Reading a nanobody interface on a DUF7661 protein

The target is a DUF7661 domain-containing protein from a Rhodocyclaceae bacterium, possibly just one domain of it. The site combines a loop with a neighbouring helical surface. Every structure and binding effect described here comes from computation, not measurement.

Target: MAEPWRARFDLFGRLIEVVQSGSGAWAAYLLGNEGKRRLADDIRIPAEVPAEGLAAWLDDTFHEWATPRRPAVRRVDEGGS

Starting nanobody: QVQLQESGGGLVQSGGSLRLSCAASRNIDDLYAIGWYRQAPGNQRELVASITRHDFTNYVDSVKGRFTISRDIAENTVYLQMNSLNPEDTAVYYCKGNEFRRGKNYEYWGKGTQVTVSS

Numbering runs sequentially along each chain, without an antibody scheme. Replacements are always in the binder, and each variant is built on and compared with the incumbent, the best design so far.

Does Y32L/S50E loosen the binder's hold?

Result: Yes, the predicted hold is greatly reduced. Binder Tyr32 in CDR1 packs against target Val49, Trp57 and Asp60, while Ser50 in CDR2 hydrogen-bonds to the backbone of target Glu48. The variant has no reliable pose. Leucine lacks tyrosine's hydroxyl, and the new glutamate may repel Glu48.

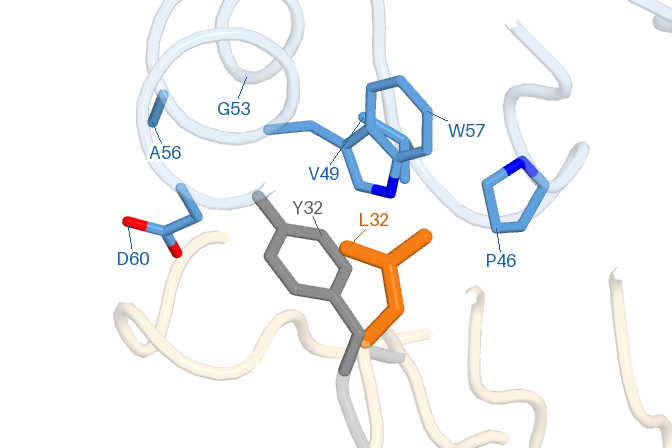
Y32L overlaid on the earlier pose near target Val49, Trp57 and Asp60, with the old side chain gray, the new orange and target residues blue. In every panel, a dashed line is a polar contact in that particular model; the text goes by what most predictions agree on, which may be fewer bonds.

Does S50M/N105S qualify as an improvement?

Result: It doesn't; predicted binding drops sharply. No dependable pose emerges. Binder Asn105 in CDR3 only grazes target Pro46, so suspicion falls on methionine, which is larger than Ser50 and lacks its hydroxyl.

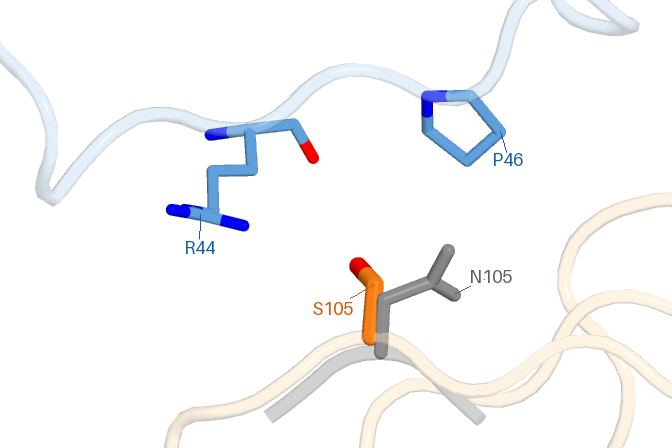
N105S overlaid on the earlier pose near target Arg44 and Pro46.

Does T52A/R53I improve the fit?

Result: No, modelled binding worsens greatly, and the pose becomes uncertain. In CDR2, binder Thr52 rests on target Val49 and Arg53 brushes target Asp60. Lost packing or lost charge attraction could be responsible.

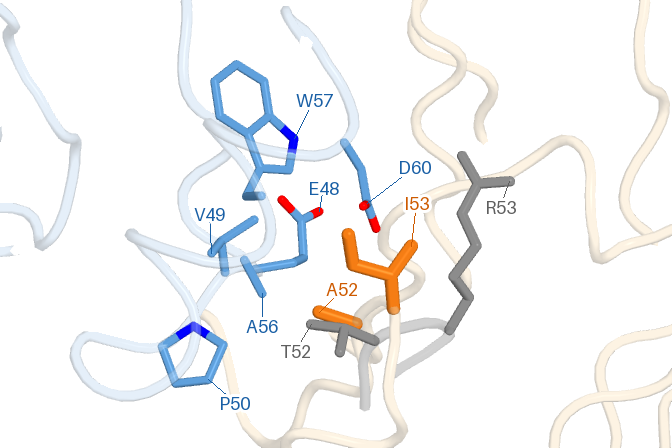
T52A/R53I near target Val49 and Asp60.

Is there a binding penalty from I34N/F56M?

Result: Yes, a penalty is predicted. Binder Ile34 in CDR1 scarcely meets target Glu48, but Phe56 in CDR2 covers target Pro50, Glu52 and Gly53. With no trustworthy pose, one can only suggest that methionine replaces the flat ring poorly or that asparagine unsettles the fold.

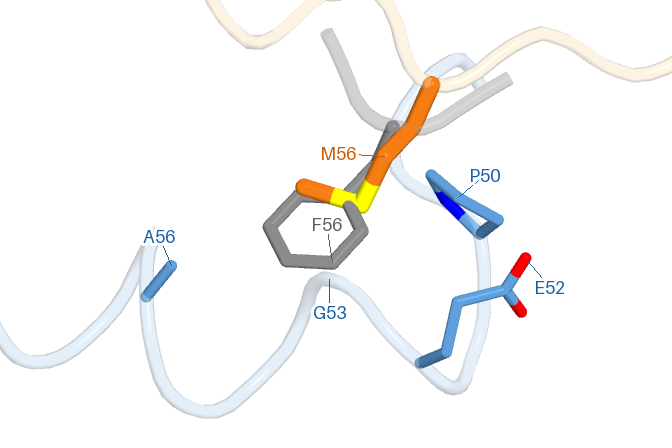
F56M near target Pro50, Glu52 and Gly53.

Does S50D/N105T weaken the hold?

Result: Yes, the computed hold is far weaker, with no settled pose. Threonine alters a marginal contact with target Pro46, while aspartate puts negative charge where binder Ser50 meets target Glu48, the likelier problem.

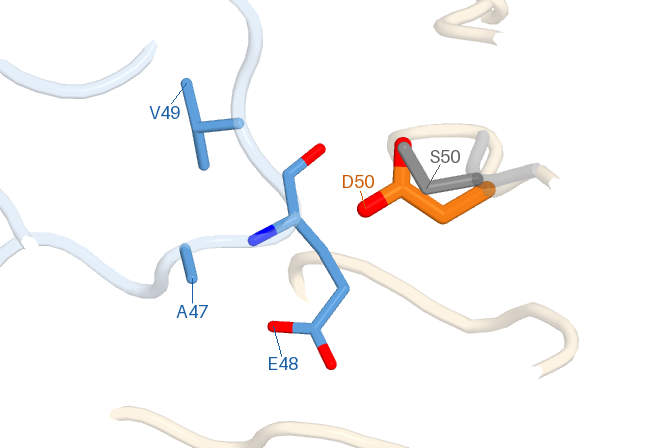
S50D overlaid on the earlier pose near target Glu48.

If only gains count, does H54R/K96S qualify?

Result: It doesn't; expected binding falls steeply. Binder His54 in CDR2 hydrogen-bonds to target Asp60, and Lys96 in CDR3 forms a salt bridge with target Glu48. The variant cannot be placed confidently. Arginine could still pair with an acid, whereas serine cannot replace lysine's charge.

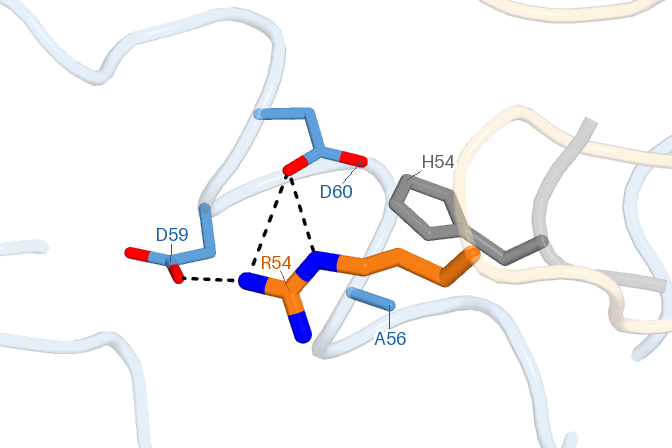
H54R near target Ala56 and Asp60.

Does F56M/N98R make the surfaces more complementary?

Result: No, predicted binding is much worse, and the pose is unresolved. Besides removing the binder's Phe56 ring, the variant replaces CDR3 Asn98, which touches target Pro46 and hydrogen-bonds to target Glu48. Arginine may be too bulky there despite its attractive charge.

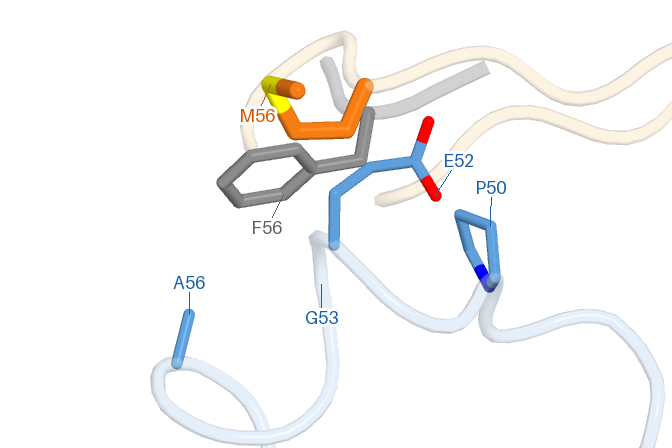
F56M overlaid on the earlier pose near target Pro50, Glu52 and Gly53.

Any penalty from I34V/N105Y?

Result: None is predicted, and no real bonus either. Binder Val34 loses isoleucine's faint contact with target Glu48, though neighbouring Ala33 now packs there. Binder Tyr105, like asparagine, only skims target Pro46. The starting design remains the incumbent.

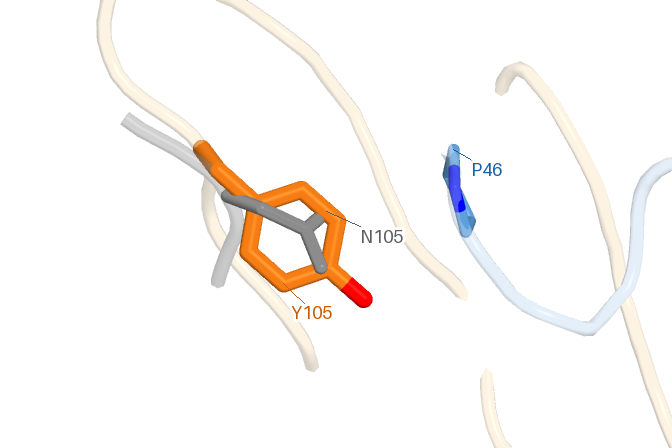
N105Y near target Pro46.

Does I34V/G103R reduce the hold?

Result: No, the predicted hold becomes far firmer, and this is the new incumbent. Binder Gly103 in CDR3 has no lasting contact, whereas Arg103 lies against target Phe62, Glu64 and Trp65 and forms a salt bridge with Glu64. Binder Asn98 loses its packing on target Pro46, and Val34 stays clear of the target. Arginine probably drives the gain, since I34V also appears in the preceding, neutral variant.

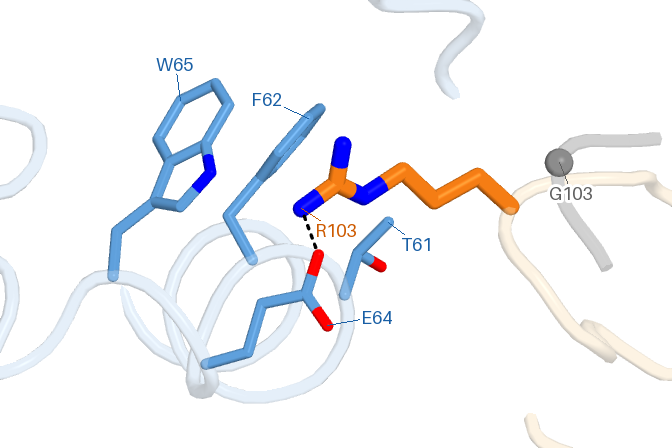
G103R near target Phe62, Glu64 and Trp65.

Does G35Y/R103H count as a gain?

Result: It doesn't; modelled binding drops heavily, leaving no credible pose. Histidine is shorter than binder Arg103 and mostly uncharged, so it probably forfeits the bridge to target Glu64. Tyrosine may also crowd the space where CDR1 Gly35 grazes target Glu48.

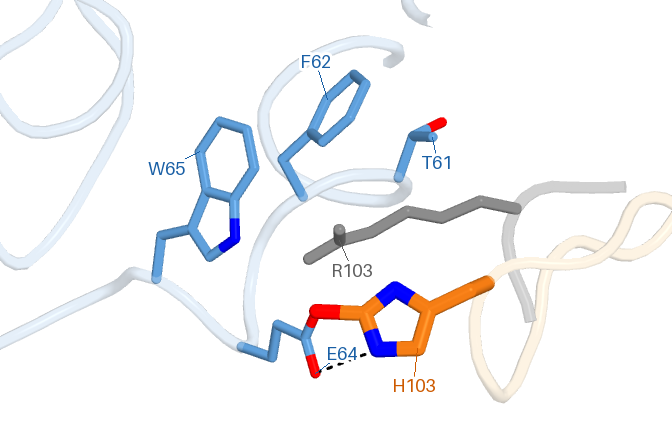
R103H near target Phe62, Glu64 and Trp65.

Does Y32F/R103F improve complementarity?

Result: No, computed binding worsens. Binder Phe32 keeps tyrosine's packing and adds target Ala56, but loses the hydrogen bond to the target's Trp57 backbone. Binder Phe103 still touches target Phe62 and Trp65 but cannot pair with Glu64. A new bridge from binder Arg53 to target Asp60 apparently fails to compensate.

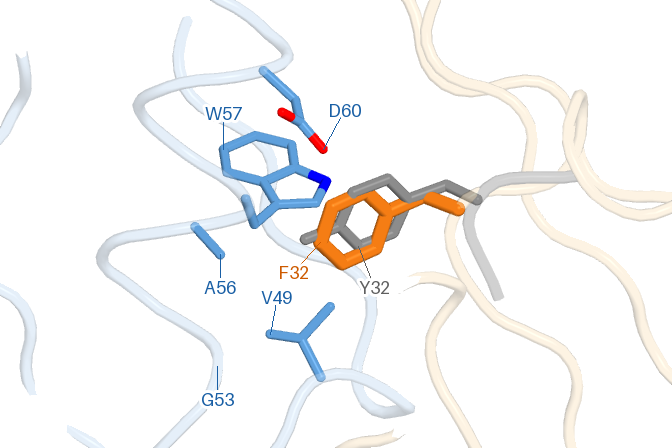
Y32F near target Val49, Ala56, Trp57 and Asp60.

Does F56L/T57V carry a penalty?

Result: Yes, a large predicted one. Binder Leu56 retains target Pro50 and Glu52 but misses Gly53, and the light touch of binder position 57 moves from Pro50 to Glu52. Binder His54 and Asn58 also lose packing. These CDR2 losses seem to outweigh new contacts from binder Asn98 to target Pro46 and binder Arg102 to target Glu64.

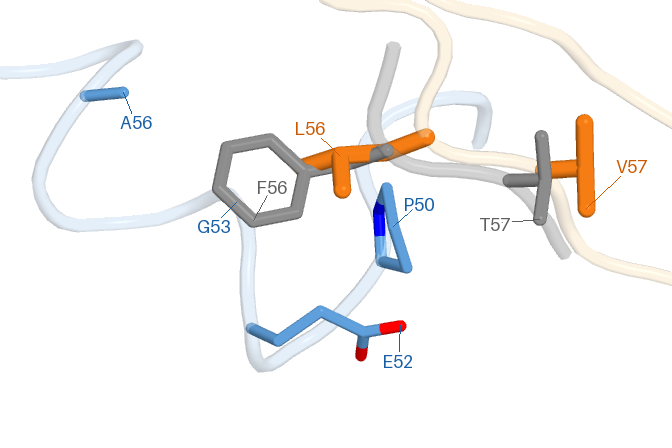
F56L/T57V near target Pro50, Glu52 and Gly53.

Does S50R/N58F slacken the hold?

Result: Yes, the expected hold is far weaker, and no pose is convincing. Both replacements add bulk to CDR2, where binder Ser50 meets target Glu48 and Asn58 meets target Pro50. Acidic, nonpolar and basic residues at position 50 have now all accompanied losses, suggesting a snug space for serine.

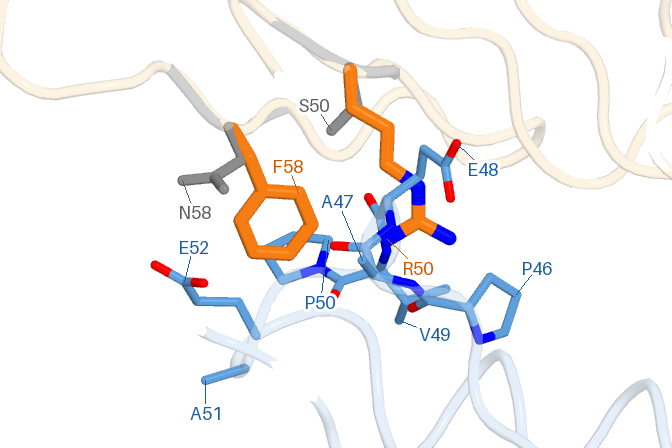
S50R/N58F overlaid on the earlier pose near target Glu48 and Pro50.

Does H54R/F100T qualify as an advance?

Result: It qualifies; predicted binding goes up, making this the incumbent. Binder Arg54 trades histidine's hydrogen bond and Ala56 packing for a salt bridge with target Asp60. In CDR3, binder Phe100 packs on target Pro46 and Trp57, whereas Thr100 hydrogen-bonds to Trp57 and packs on it and Thr61. Binder Tyr32 also gains a hydrogen bond to Asp60. Either replacement may help, and the earlier H54R/K96S loss now points more toward K96S.

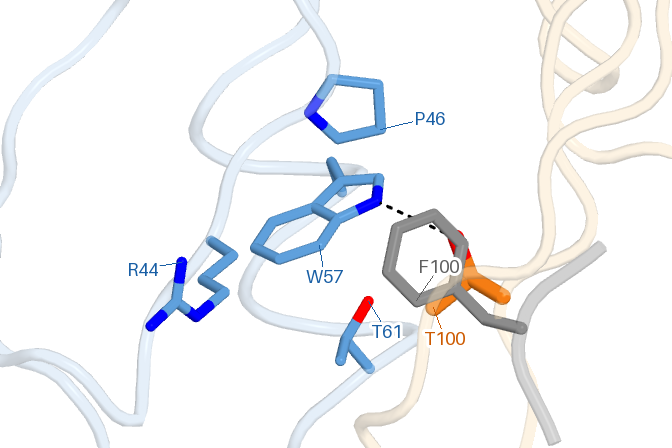
F100T near target Pro46, Trp57 and Thr61.

Does F56Y/T100F give a better fit?

Result: No, modelled binding declines. Binder Tyr56 touches the same target residues as phenylalanine. Restoring binder Phe100 exchanges the Trp57 hydrogen bond and Thr61 packing for contact with target Pro46, and binder Asn105 loses a hydrogen bond to the target's Arg44 backbone. This favors threonine, although tyrosine could share the blame.

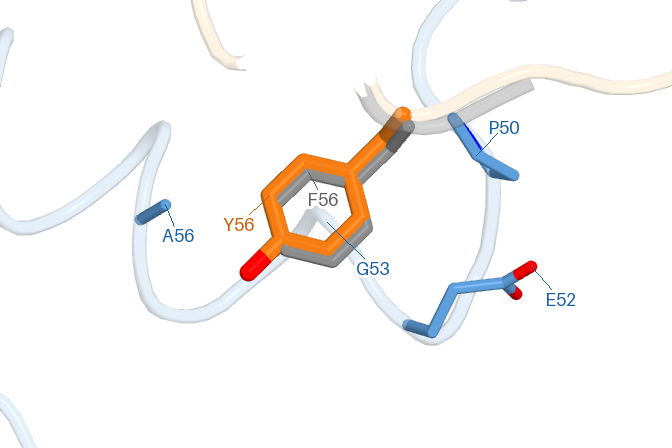
F56Y near target Pro50, Glu52 and Gly53.

Is there a cost to G35D/R54Q?

Result: Yes, a heavy cost is predicted, and the pose is in doubt. Glutamine cannot reproduce binder Arg54's salt bridge with target Asp60, and aspartate in place of binder Gly35 brings like charge toward target Glu48. Either could hurt.

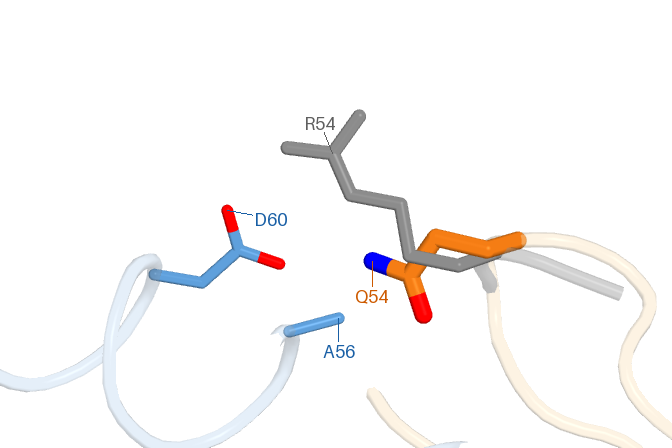
R54Q overlaid on the earlier pose near target Ala56 and Asp60.

Does A33N/R103L reduce the hold?

Result: Yes, the computed hold is greatly reduced, without a reliable pose. Leucine lacks the reach and charge that binder Arg103 offers target Glu64. Asparagine may also crowd target Glu48, which binder Ala33 lightly touches.

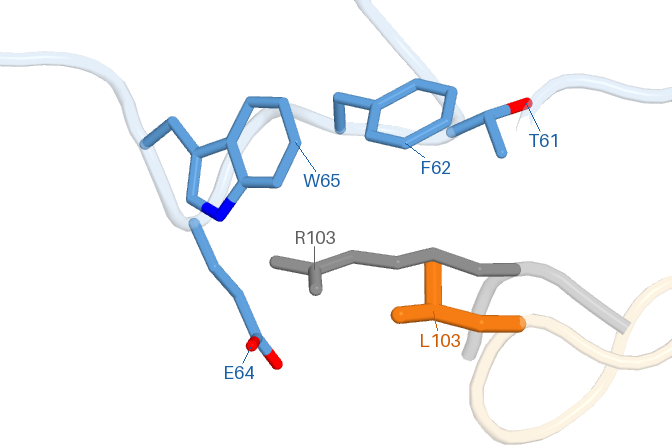
R103L overlaid on the earlier pose near target Phe62, Glu64 and Trp65.

Does N58M/N98D earn a place as an improvement?

Result: It doesn't; predicted binding goes far down. Binder Met58 still packs on target Pro50, and Asp98 on target Pro46. However, asparagine's hydrogen bond to target Glu48 gives way to two negative charges close together, a plausible cause.

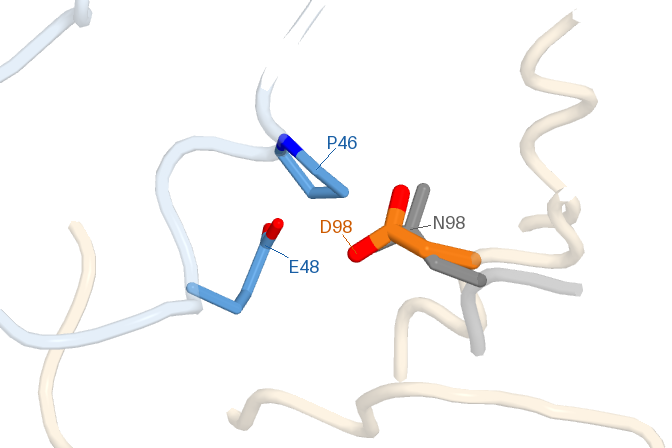
N98D near target Pro46 and Glu48.

Does N58S/N98V improve complementarity?

Result: Yes, predicted binding improves, and the variant becomes the incumbent. Binder Ser58 keeps the contact with target Pro50. Binder Val98 packs on target Pro46 and gives up the hydrogen bond to Glu48, so that bond appears dispensable. Valine may suit the nonpolar proline ring, but the contacts do not explain the gain or apportion it.

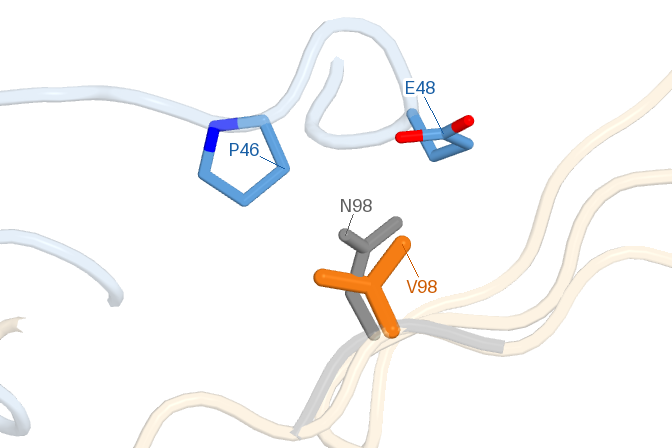
N98V near target Pro46 and Glu48.

The best design overall carries I34V/H54R/N58S/N98V/F100T/G103R. It has a confidently modelled interface and is predicted to bind far better than the start.

Final nanobody: QVQLQESGGGLVQSGGSLRLSCAASRNIDDLYAVGWYRQAPGNQRELVASITRRDFTSYVDSVKGRFTISRDIAENTVYLQMNSLNPEDTAVYYCKGVETRRRKNYEYWGKGTQVTVSS

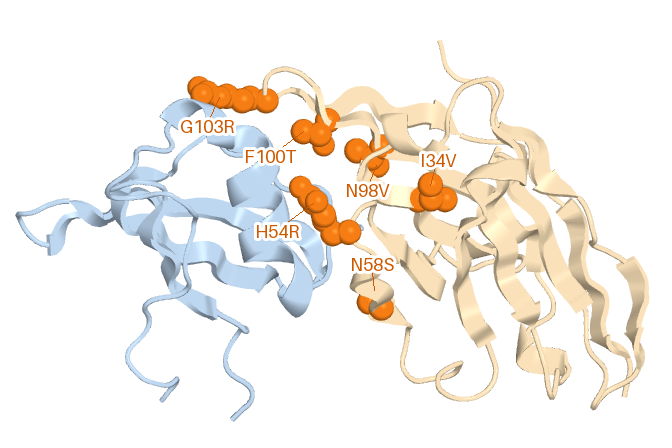
The final complex, with the target pale blue, the binder pale orange and side chains that differ from the start as orange spheres.

The predictions favor a binder that answers the target's acids. Target Glu48 is held by binder Lys96, Ser50 and framework Tyr37, with framework Leu47 packing alongside. Binder Arg54 pairs with target Asp60, and Arg103 pairs with target Glu64 while lying against Phe62 and Trp65.

Around these pairs, they favor tyrosine at binder position 32 for packing and hydrogen bonds, phenylalanine at 56 over target Pro50 and Gly53, threonines at 52 and 100 against target Val49 and Trp57, and compact side chains at 58 and 98 beside the target's prolines.

They disfavor acidic residues near target Glu48, larger side chains at binder positions 35 and 50, and loss of positive charge at 54, 96 or 103. Because every variant pairs two replacements, these preferences for individual positions remain inferences.